The target is a putative endonuclease: MPKDINKEKHFVYIVECRDGTFYTGYTTDVERRLEEHNSGEGAKYTRGRYPVELRYKESFGSRSSAQKKEYKIKQLSRREKEELIDSN

The starting design is a 65-residue minibinder: MLSEEEFDEIFDDVDDLIVENPEFKAEGEAIINEMLAHADAGELSDEIKAEYERLRALIEAKAAQ

In silico complex, binder last:
């Protein structure tokens, strides 16, 4: 039974850009952030590379835990990111 | 102070700077670690933004040599 209807969560995500590259980010609302990327109002990296497609999402209970994971994922090679995406 | 969007912009840019300039990896990681340590506090200080701007200036100065 849902008791925290509007409870915000923290997410790390990977999108695949139009050019096939990956972008890793943090958000509290994945759908909103995807819309921002796809309207050309997302991150600097993605503004010339939309549309993007969600490939990975992971939820966290705090901003710091999410952003620590975001940093770790940003350090991964493309192959390592593909492995993360495929194991999810 | 620094909003969620400003936090992400600095975070992304420092990450790119470290990749492109491995000799500054330790300095960039120090900025990242400070940002991560304060992420739950809900406010990023002007000090963190100043440190980021200093890192960019150092890298640009070295690249011009």
């Amino acid at each position: 039974m849902p008791k925290d209807i509007n409870k915000e969560k923290h997410f790390v995500y990977i999108v695949e850009c139009r050019d096939g590259t990956f972008y890793t980010g943090y958000t509290t609302d994945v759908e909103r952030r995807l819309e921002e990327h796809n309207s050309g109002e997302g991150a600097k990296y993605t503004r010339g590379r939309y549309p993007v497609e969600l490939r990975y999402k992971e939820s966290f209970g705090s901003r710091s835990s999410a952003q620590k994971k975001e940093y770790k994922i940003k350090q991964l090679s493309r192959r390592e990111k593909e492995e993360l995406i495929d194991s999810n | 102070m620094l909003s969620e969007e400003e936090f992400d912009e600095i975070f992304d840019d420092v990450d790119d700077l470290i990749v492109e300039n491995p000799e500054f990896k330790a300095e960039g990681e120090a900025i990242i670690n400070e940002m991560l340590a304060h992420a739950d506090a809900g406010e990023l200080s002007d000090e963190i933004k100043a440190e980021y701007e200093r890192l960019r200036a150092l890298i640009e100065a070295k690249a011009a040599q």

The site is a helical stretch of the target, running from Arg63 through Ser64, Gln67, Lys68, Glu70, Tyr71 and Lys74 to Gln75, together with the strand residues Tyr23 and Tyr26. The binder meets it with helices 1 and 2.

All structures and binding effects here are computed with a model, not measured. Each mutant is compared with the template, meaning the best design up to that point.

## Mutant 1: D12S

In binder helix 1, Asp12 hydrogen-bonds to target Tyr23 and forms a salt bridge with Lys74, while lying near negatively charged Glu70. Does D12S weaken or strengthen binding?

Prediction: It strengthens binding greatly, and this mutant becomes the template. The binder shifts, and Ser12 hydrogen-bonds to all three target residues. Binder Asp8 is no longer close to Glu70, though Asp15 now is. A small, neutral hydroxyl probably relieves repulsion at position 12 while preserving polar contacts.

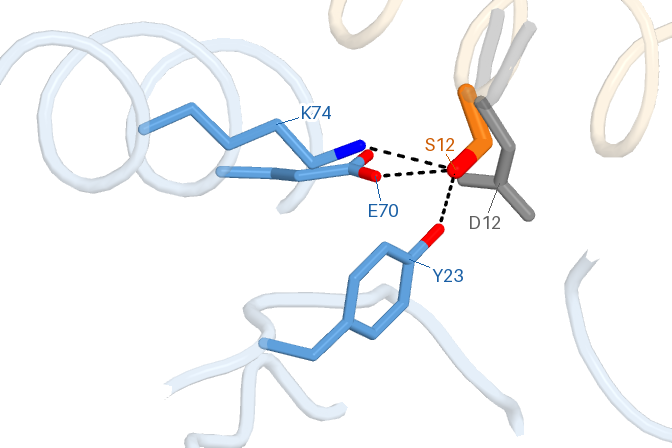
D12S with the old binder laid onto the new pose, showing the old side chain in gray, the new in orange, and target Tyr23, Glu70 and Lys74 in blue. In every panel, a dashed line is a polar contact in that particular model; the text counts only contacts that most of the models share.

## Mutant 2: F7D

Phe7, in binder helix 1, rests against target Arg63. How does binding shift, if at all, with F7D?

Prediction: It shifts sharply downward. The model finds no reliable bound arrangement. Although aspartate could in principle pair with arginine, this position may need a nonpolar side chain.

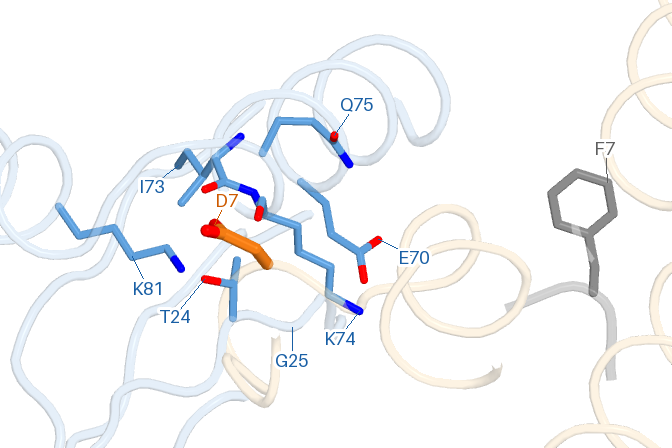
F7D laid onto the template's pose, with target residues including Glu70, Lys74 and Gln75.

## Mutant 3: I32Y

Ile32, in binder helix 2, lies against target Tyr71. Does binding get worse or better with I32Y?

Prediction: Much worse, most likely. The mutant cannot be placed on the target with confidence. A tyrosine ring may be too large for the space beside Tyr71.

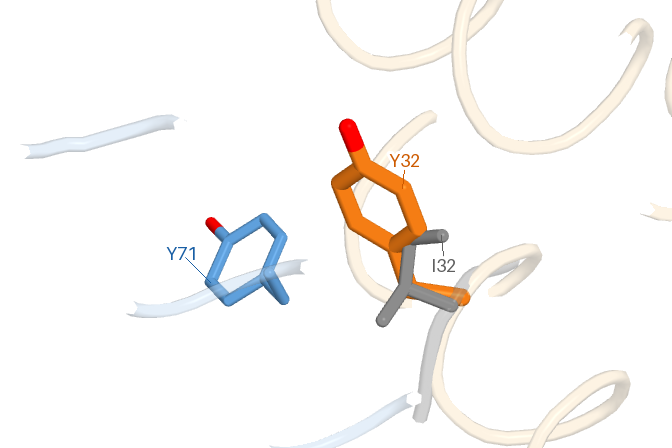
I32Y with target Tyr71.

## Mutant 4: V19W

Val19, in binder helix 1, touches target Lys74. True or false: the V19W mutant and the template bind about equally?

Prediction: False; the mutant binds far worse. Trp19 makes no lasting target contact, the binder moves, and its Glu4 and Asp8 lose their salt bridges to target Arg63. The bulky indole probably cannot fit where valine does.

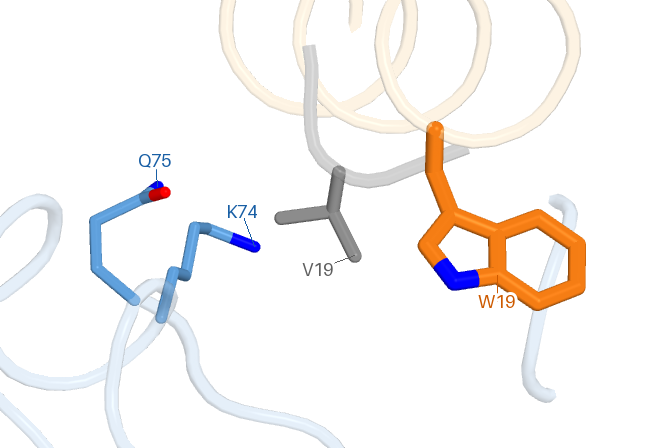
V19W with target Lys74 and Gln75.

## Mutant 5: K25Y

Lys25, in binder helix 2, only grazes target Tyr71 and Gln75. Does K25Y make this a better or a worse binder?

Prediction: A far worse binder. No convincing complex emerges, and the faint contacts of Lys25 do not explain so large an effect.

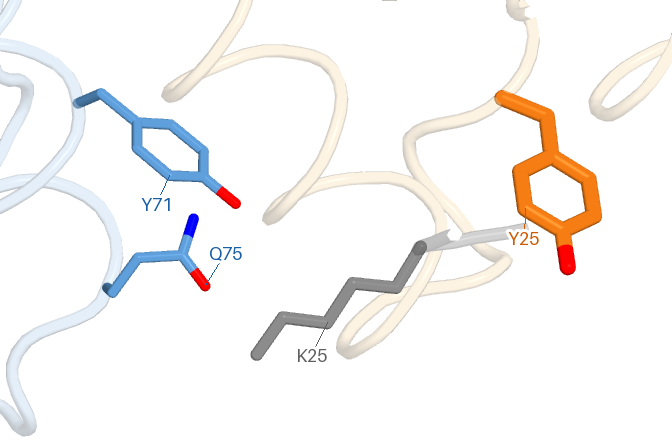
K25Y laid onto the template's pose, with target Tyr71 and Gln75.

## Mutant 6: S12R

Binder Ser12 hydrogen-bonds to target Tyr23, Glu70 and Lys74. Is binding weakened or strengthened by S12R?

Prediction: Greatly weakened, so serine stays. The binder's placement becomes uncertain. Arginine might attract Glu70, but it is probably too long for this spot and would bring positive charge near Lys74.

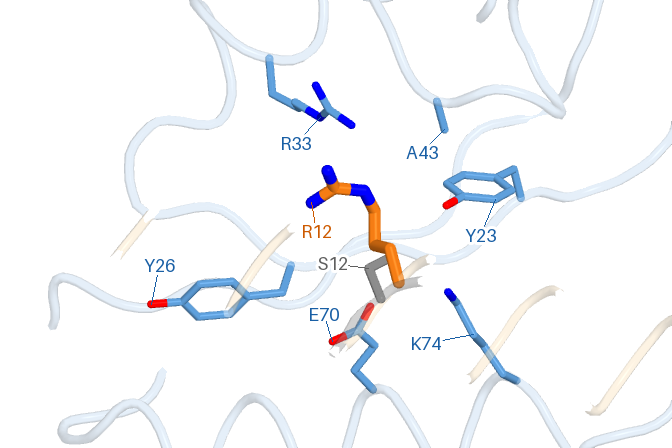
S12R laid onto the template's pose, with target residues including Tyr23, Glu70 and Lys74.

## Mutant 7: D15L

Asp15, in binder helix 1, sits against target Tyr71 and Lys74, near the like charge of Glu70. Which way, if any, does D15L shift binding?

Prediction: Steeply downward. The model does not settle on a bound structure. Leucine removes the charge, but its bulkier side chain may crowd the target helix.

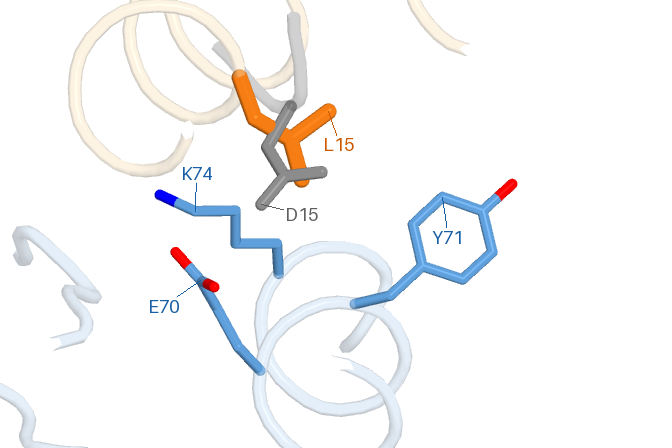
D15L with target Glu70, Tyr71 and Lys74.

## Mutant 8: F11I

Phe11, in binder helix 1, presses against target Gln67 and Glu70. Is binding worse or better with F11I?

Prediction: Far worse, most likely. No dependable pose is found. Isoleucine is also hydrophobic, which suggests that the reach and flat face of the ring matter here.

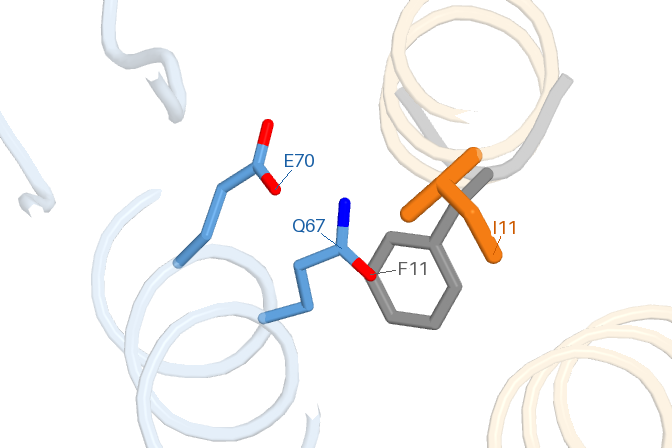
F11I with target Gln67 and Glu70.

## Mutant 9: A39Y

Ala39, in binder helix 2, nestles against target Arg63 and Ser64, and its backbone hydrogen-bonds to Arg63. Claim: A39Y leaves binding about the same. True or false?

Prediction: False; the mutant binds much worse. Tyr39 touches and hydrogen-bonds to Arg63, but binder Asp40 loses its hydrogen bonds to the backbone of Arg63 and Ser64, and binder Leu36 leaves target Gln67. The ring probably props helix 2 away from the target.

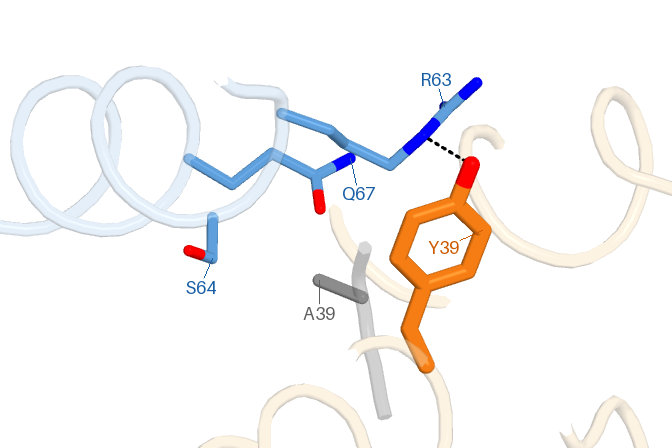
A39Y with target Arg63, Ser64 and Gln67.

## Mutant 10: L44Y

Leu44, in a binder loop, has no consistent contact with the target. Does L44Y give a better or a worse binder?

Prediction: A better binder, and L44Y joins D12S in the template. Tyr44 hydrogen-bonds to target Arg63, a plausible source of the gain, since leucine has neither the reach nor the hydroxyl. Among other changes, binder Phe11 gains contact with target Tyr71 as Ile32 loses it, and binder Ser12 loses its bond to target Glu70.

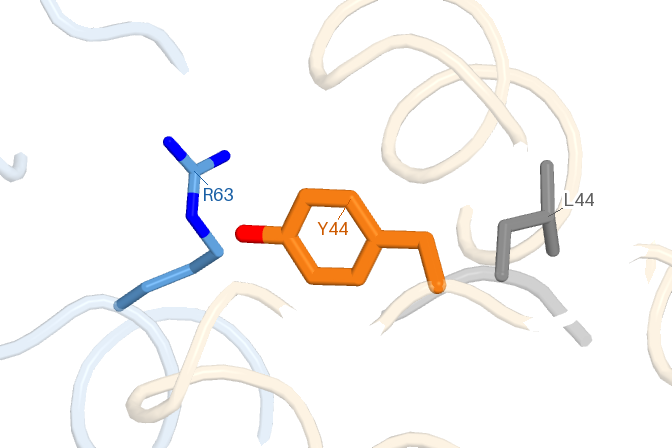
L44Y with target Arg63.

## Mutant 11: V19D

Binder Val19 still leans on target Lys74. Does V19D weaken or strengthen binding?

Prediction: It weakens binding severely. The model yields no trustworthy complex, despite the chance of a salt bridge. Taken with V19W, this suggests a need for a compact nonpolar group against the lysine's hydrocarbon stem.

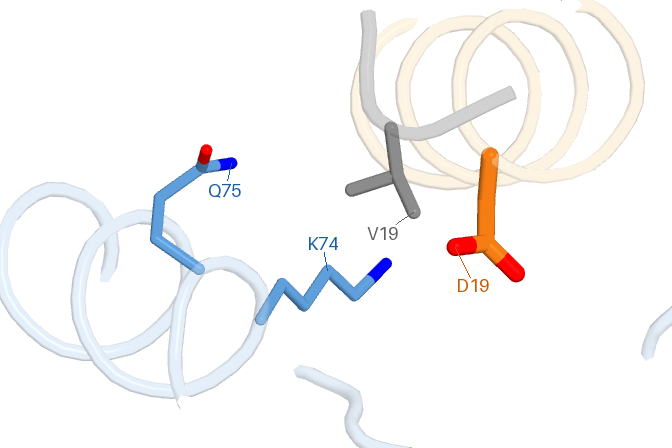
V19D with target Lys74 and Gln75.

## Mutant 12: D8F

Asp8, in binder helix 1, touches target Tyr26, forms a salt bridge with Arg63 and hydrogen-bonds to Gln67. How, if at all, does binding move with D8F?

Prediction: It moves far downward. The mutant has no well-defined position on the target. Phenylalanine can make neither the salt bridge nor the hydrogen bond, and it may be too bulky for this polar patch.

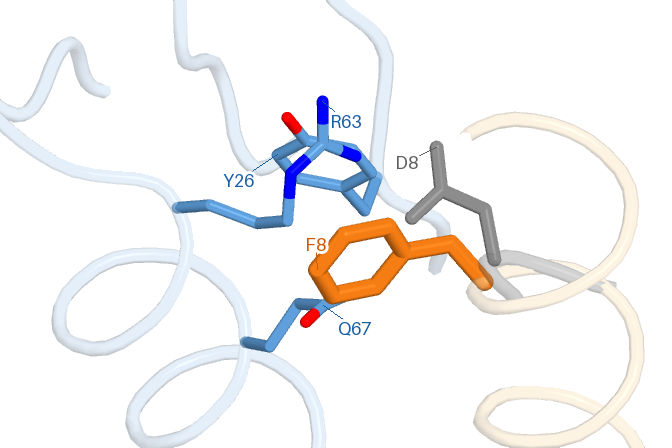
D8F laid onto the template's pose, with target Tyr26, Arg63 and Gln67.

## Mutant 13: F11Q

Binder Phe11 now spans target Gln67, Glu70 and Tyr71. Does binding get worse or better with F11Q?

Prediction: Much worse, most likely. Gln11 touches Tyr71 and hydrogen-bonds to target Lys74, but the binder repositions, and its Glu4 and Asp8 lose their salt bridges to target Arg63. As with F11I, the ring's broad surface seems hard to replace.

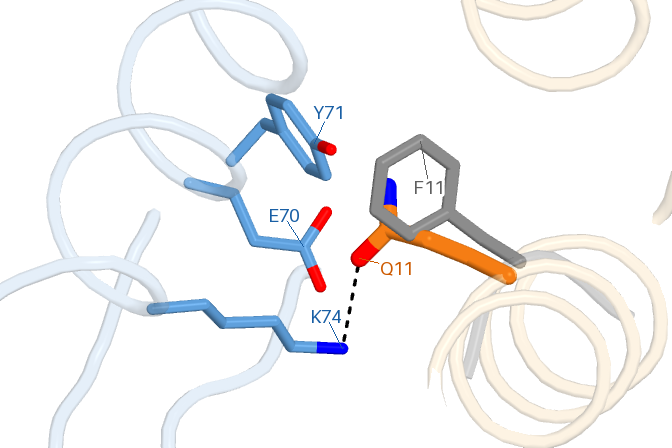
F11Q with the old binder laid onto the new pose, showing target Glu70, Tyr71 and Lys74.

## Mutant 14: D15A

Binder Asp15 touches target Tyr71, now forms a salt bridge with Lys74, and remains near Glu70. True or false: the D15A mutant and the template bind about equally?

Prediction: False; the mutant binds better, and D15A is carried forward. Ala15 gives up the salt bridge but still touches Tyr71 and Lys74. Binder Ser12 regains its hydrogen bond to Glu70 while losing its backbone bond to Lys74, and binder Asp16 settles against that lysine. Alanine probably removes repulsion from Glu70 without the crowding suspected for leucine.

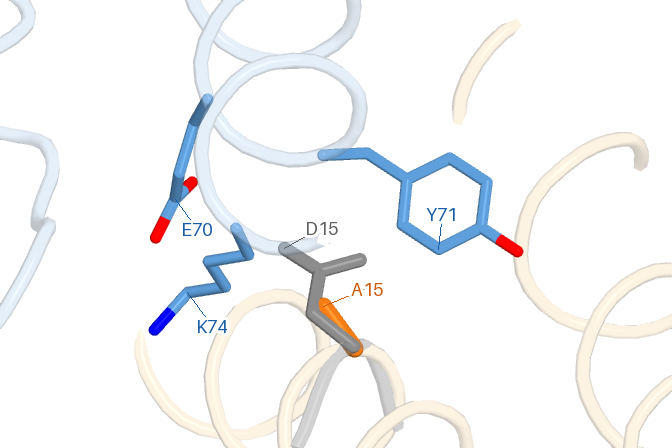
D15A with target Glu70, Tyr71 and Lys74.

## Mutant 15: D16W

Asp16, in binder helix 1, lies against target Lys74 and forms a salt bridge with it. Is D16W a better or a worse binder than the template?

Prediction: A worse binder. Trp16 only brushes Lys74, and binder Phe7 loses contact with target Arg63. The likely cost is a lost charge pair with little packing in return.

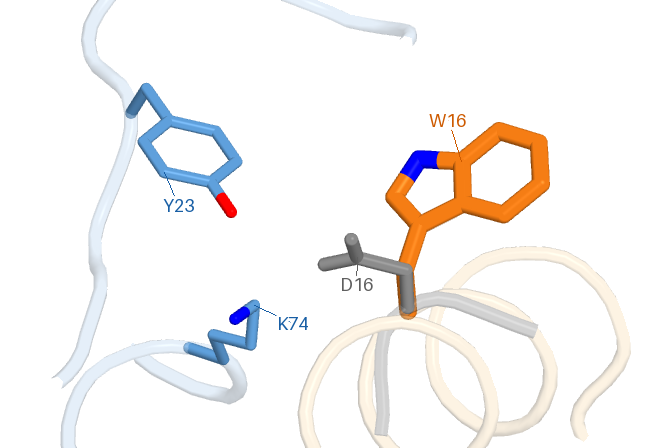
D16W with target Tyr23 and Lys74.

## Mutant 16: K25R

Binder Lys25 makes only glancing contact with target Tyr71 and Gln75. Does K25R weaken or strengthen binding?

Prediction: It weakens binding greatly. Although the positive charge is kept, the model cannot dock the mutant reliably. As with K25Y, the contacts offer no explanation.

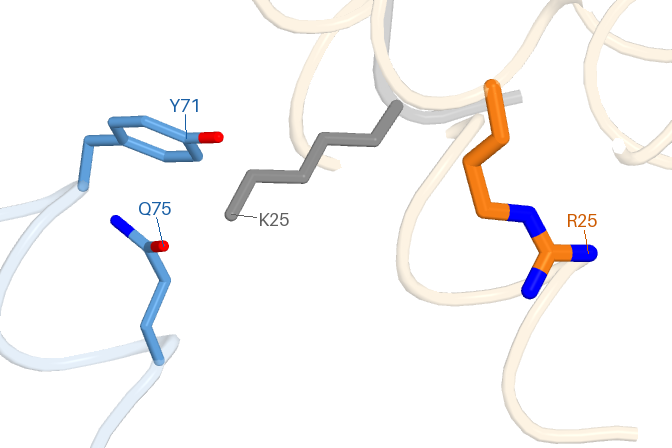
K25R laid onto the template's pose, with target Tyr71 and Gln75.

## Mutant 17: D8T

Binder Asp8 retains its contact with target Tyr26, its salt bridge to Arg63 and its hydrogen bond to Gln67. How does binding shift, if at all, with D8T?

Prediction: It hardly shifts, and the template keeps Asp8. Thr8 touches Tyr26 and hydrogen-bonds to Arg63, while binder Glu4 trades its salt bridge with Arg63 for a backbone hydrogen bond. Set beside D8F, this suggests that small size and polarity matter more than charge.

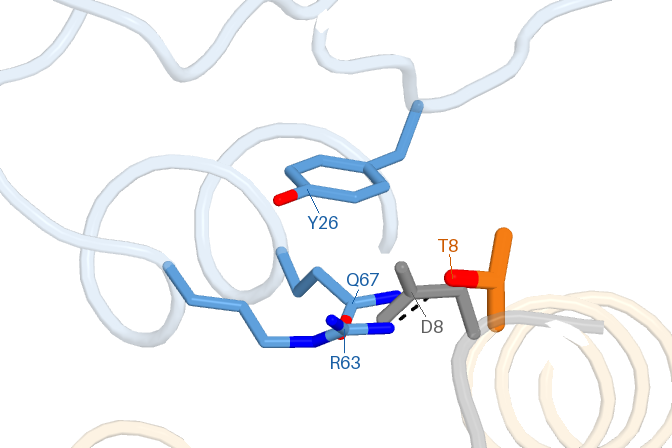
D8T with target Tyr26, Arg63 and Gln67.

## Mutant 18: F7L

Binder Phe7 lies alongside target Arg63. Is binding worse or better with F7L?

Prediction: Most likely neither, so Phe7 stays. Leu7 has no persistent target contact, and binder Tyr44 loses its hydrogen bond to Arg63, so that bond may not fully explain the effect of L44Y. Given F7D, nonpolar character seems to count for more at position 7 than the ring itself.

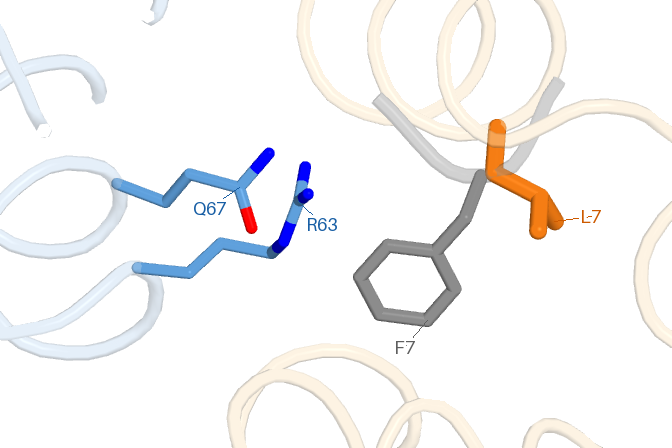
F7L with target Arg63 and Gln67.

## Mutant 19: E4K

Glu4, in binder helix 1, forms a salt bridge with target Arg63. Claim: the E4K mutant and the template bind about equally. True or false?

Prediction: True, about equally, and the template is unchanged. Lys4 rests against Arg63 despite their like charges, while binder Phe7 loses its contact there. The salt bridge apparently contributes little, perhaps because it lies near the end of the binder helix.

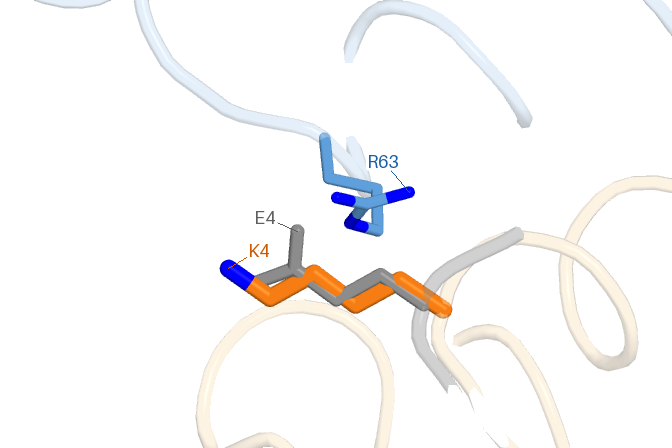
E4K with target Arg63.

## What the predictions favor

The best design carries D12S+D15A+L44Y and is predicted to bind far better than the start, with a confidently modelled interface.

Its sequence is: MLSEEEFDEIFSDVADLIVENPEFKAEGEAIINEMLAHADAGEYSDEIKAEYERLRALIEAKAAQ

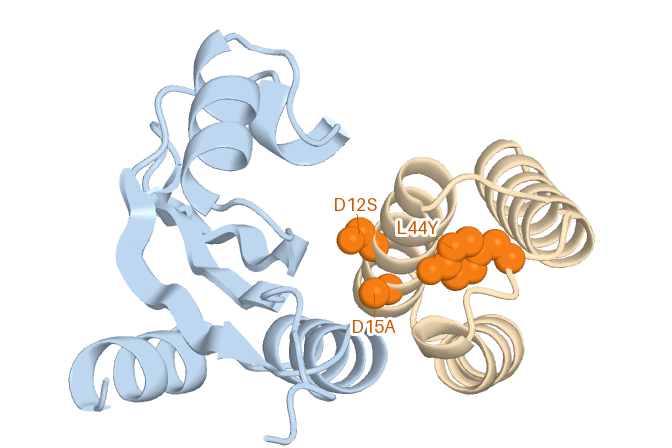
The final complex, with the target in pale blue, the binder in pale orange and the side chains of D12S+D15A+L44Y as orange spheres.

Against target Glu70, Tyr71 and Lys74, the predictions favor an aromatic ring with small, uncharged neighbors on binder helix 1. Phe11 supplies broad packing, Ser12 a hydrogen bond, and Ala15 and Val19 compact nonpolar surfaces. Negative charge suits binder position 16, where it pairs with Lys74, but is disfavored at 12 and 15, probably because Glu70 is close.

On helix 2, the favored design holds target Tyr71 with binder Glu29 and Ile32, and covers target Ser64, Gln67 and Lys68 with Leu36. Keeping binder Ala39 small appears to let Asp40 reach the target backbone. Around target Arg63, the predictions favor tyrosine at binder position 44, a small polar residue at 8 and a hydrophobic one at 7, while position 4 accepts either glutamate or lysine.

The predictions argue against added bulk at binder positions 8, 12, 15, 16, 19, 32 and 39, aspartate at 7 or 19, and loss of the ring at 11. They also favor keeping Lys25, for reasons its contacts do not reveal.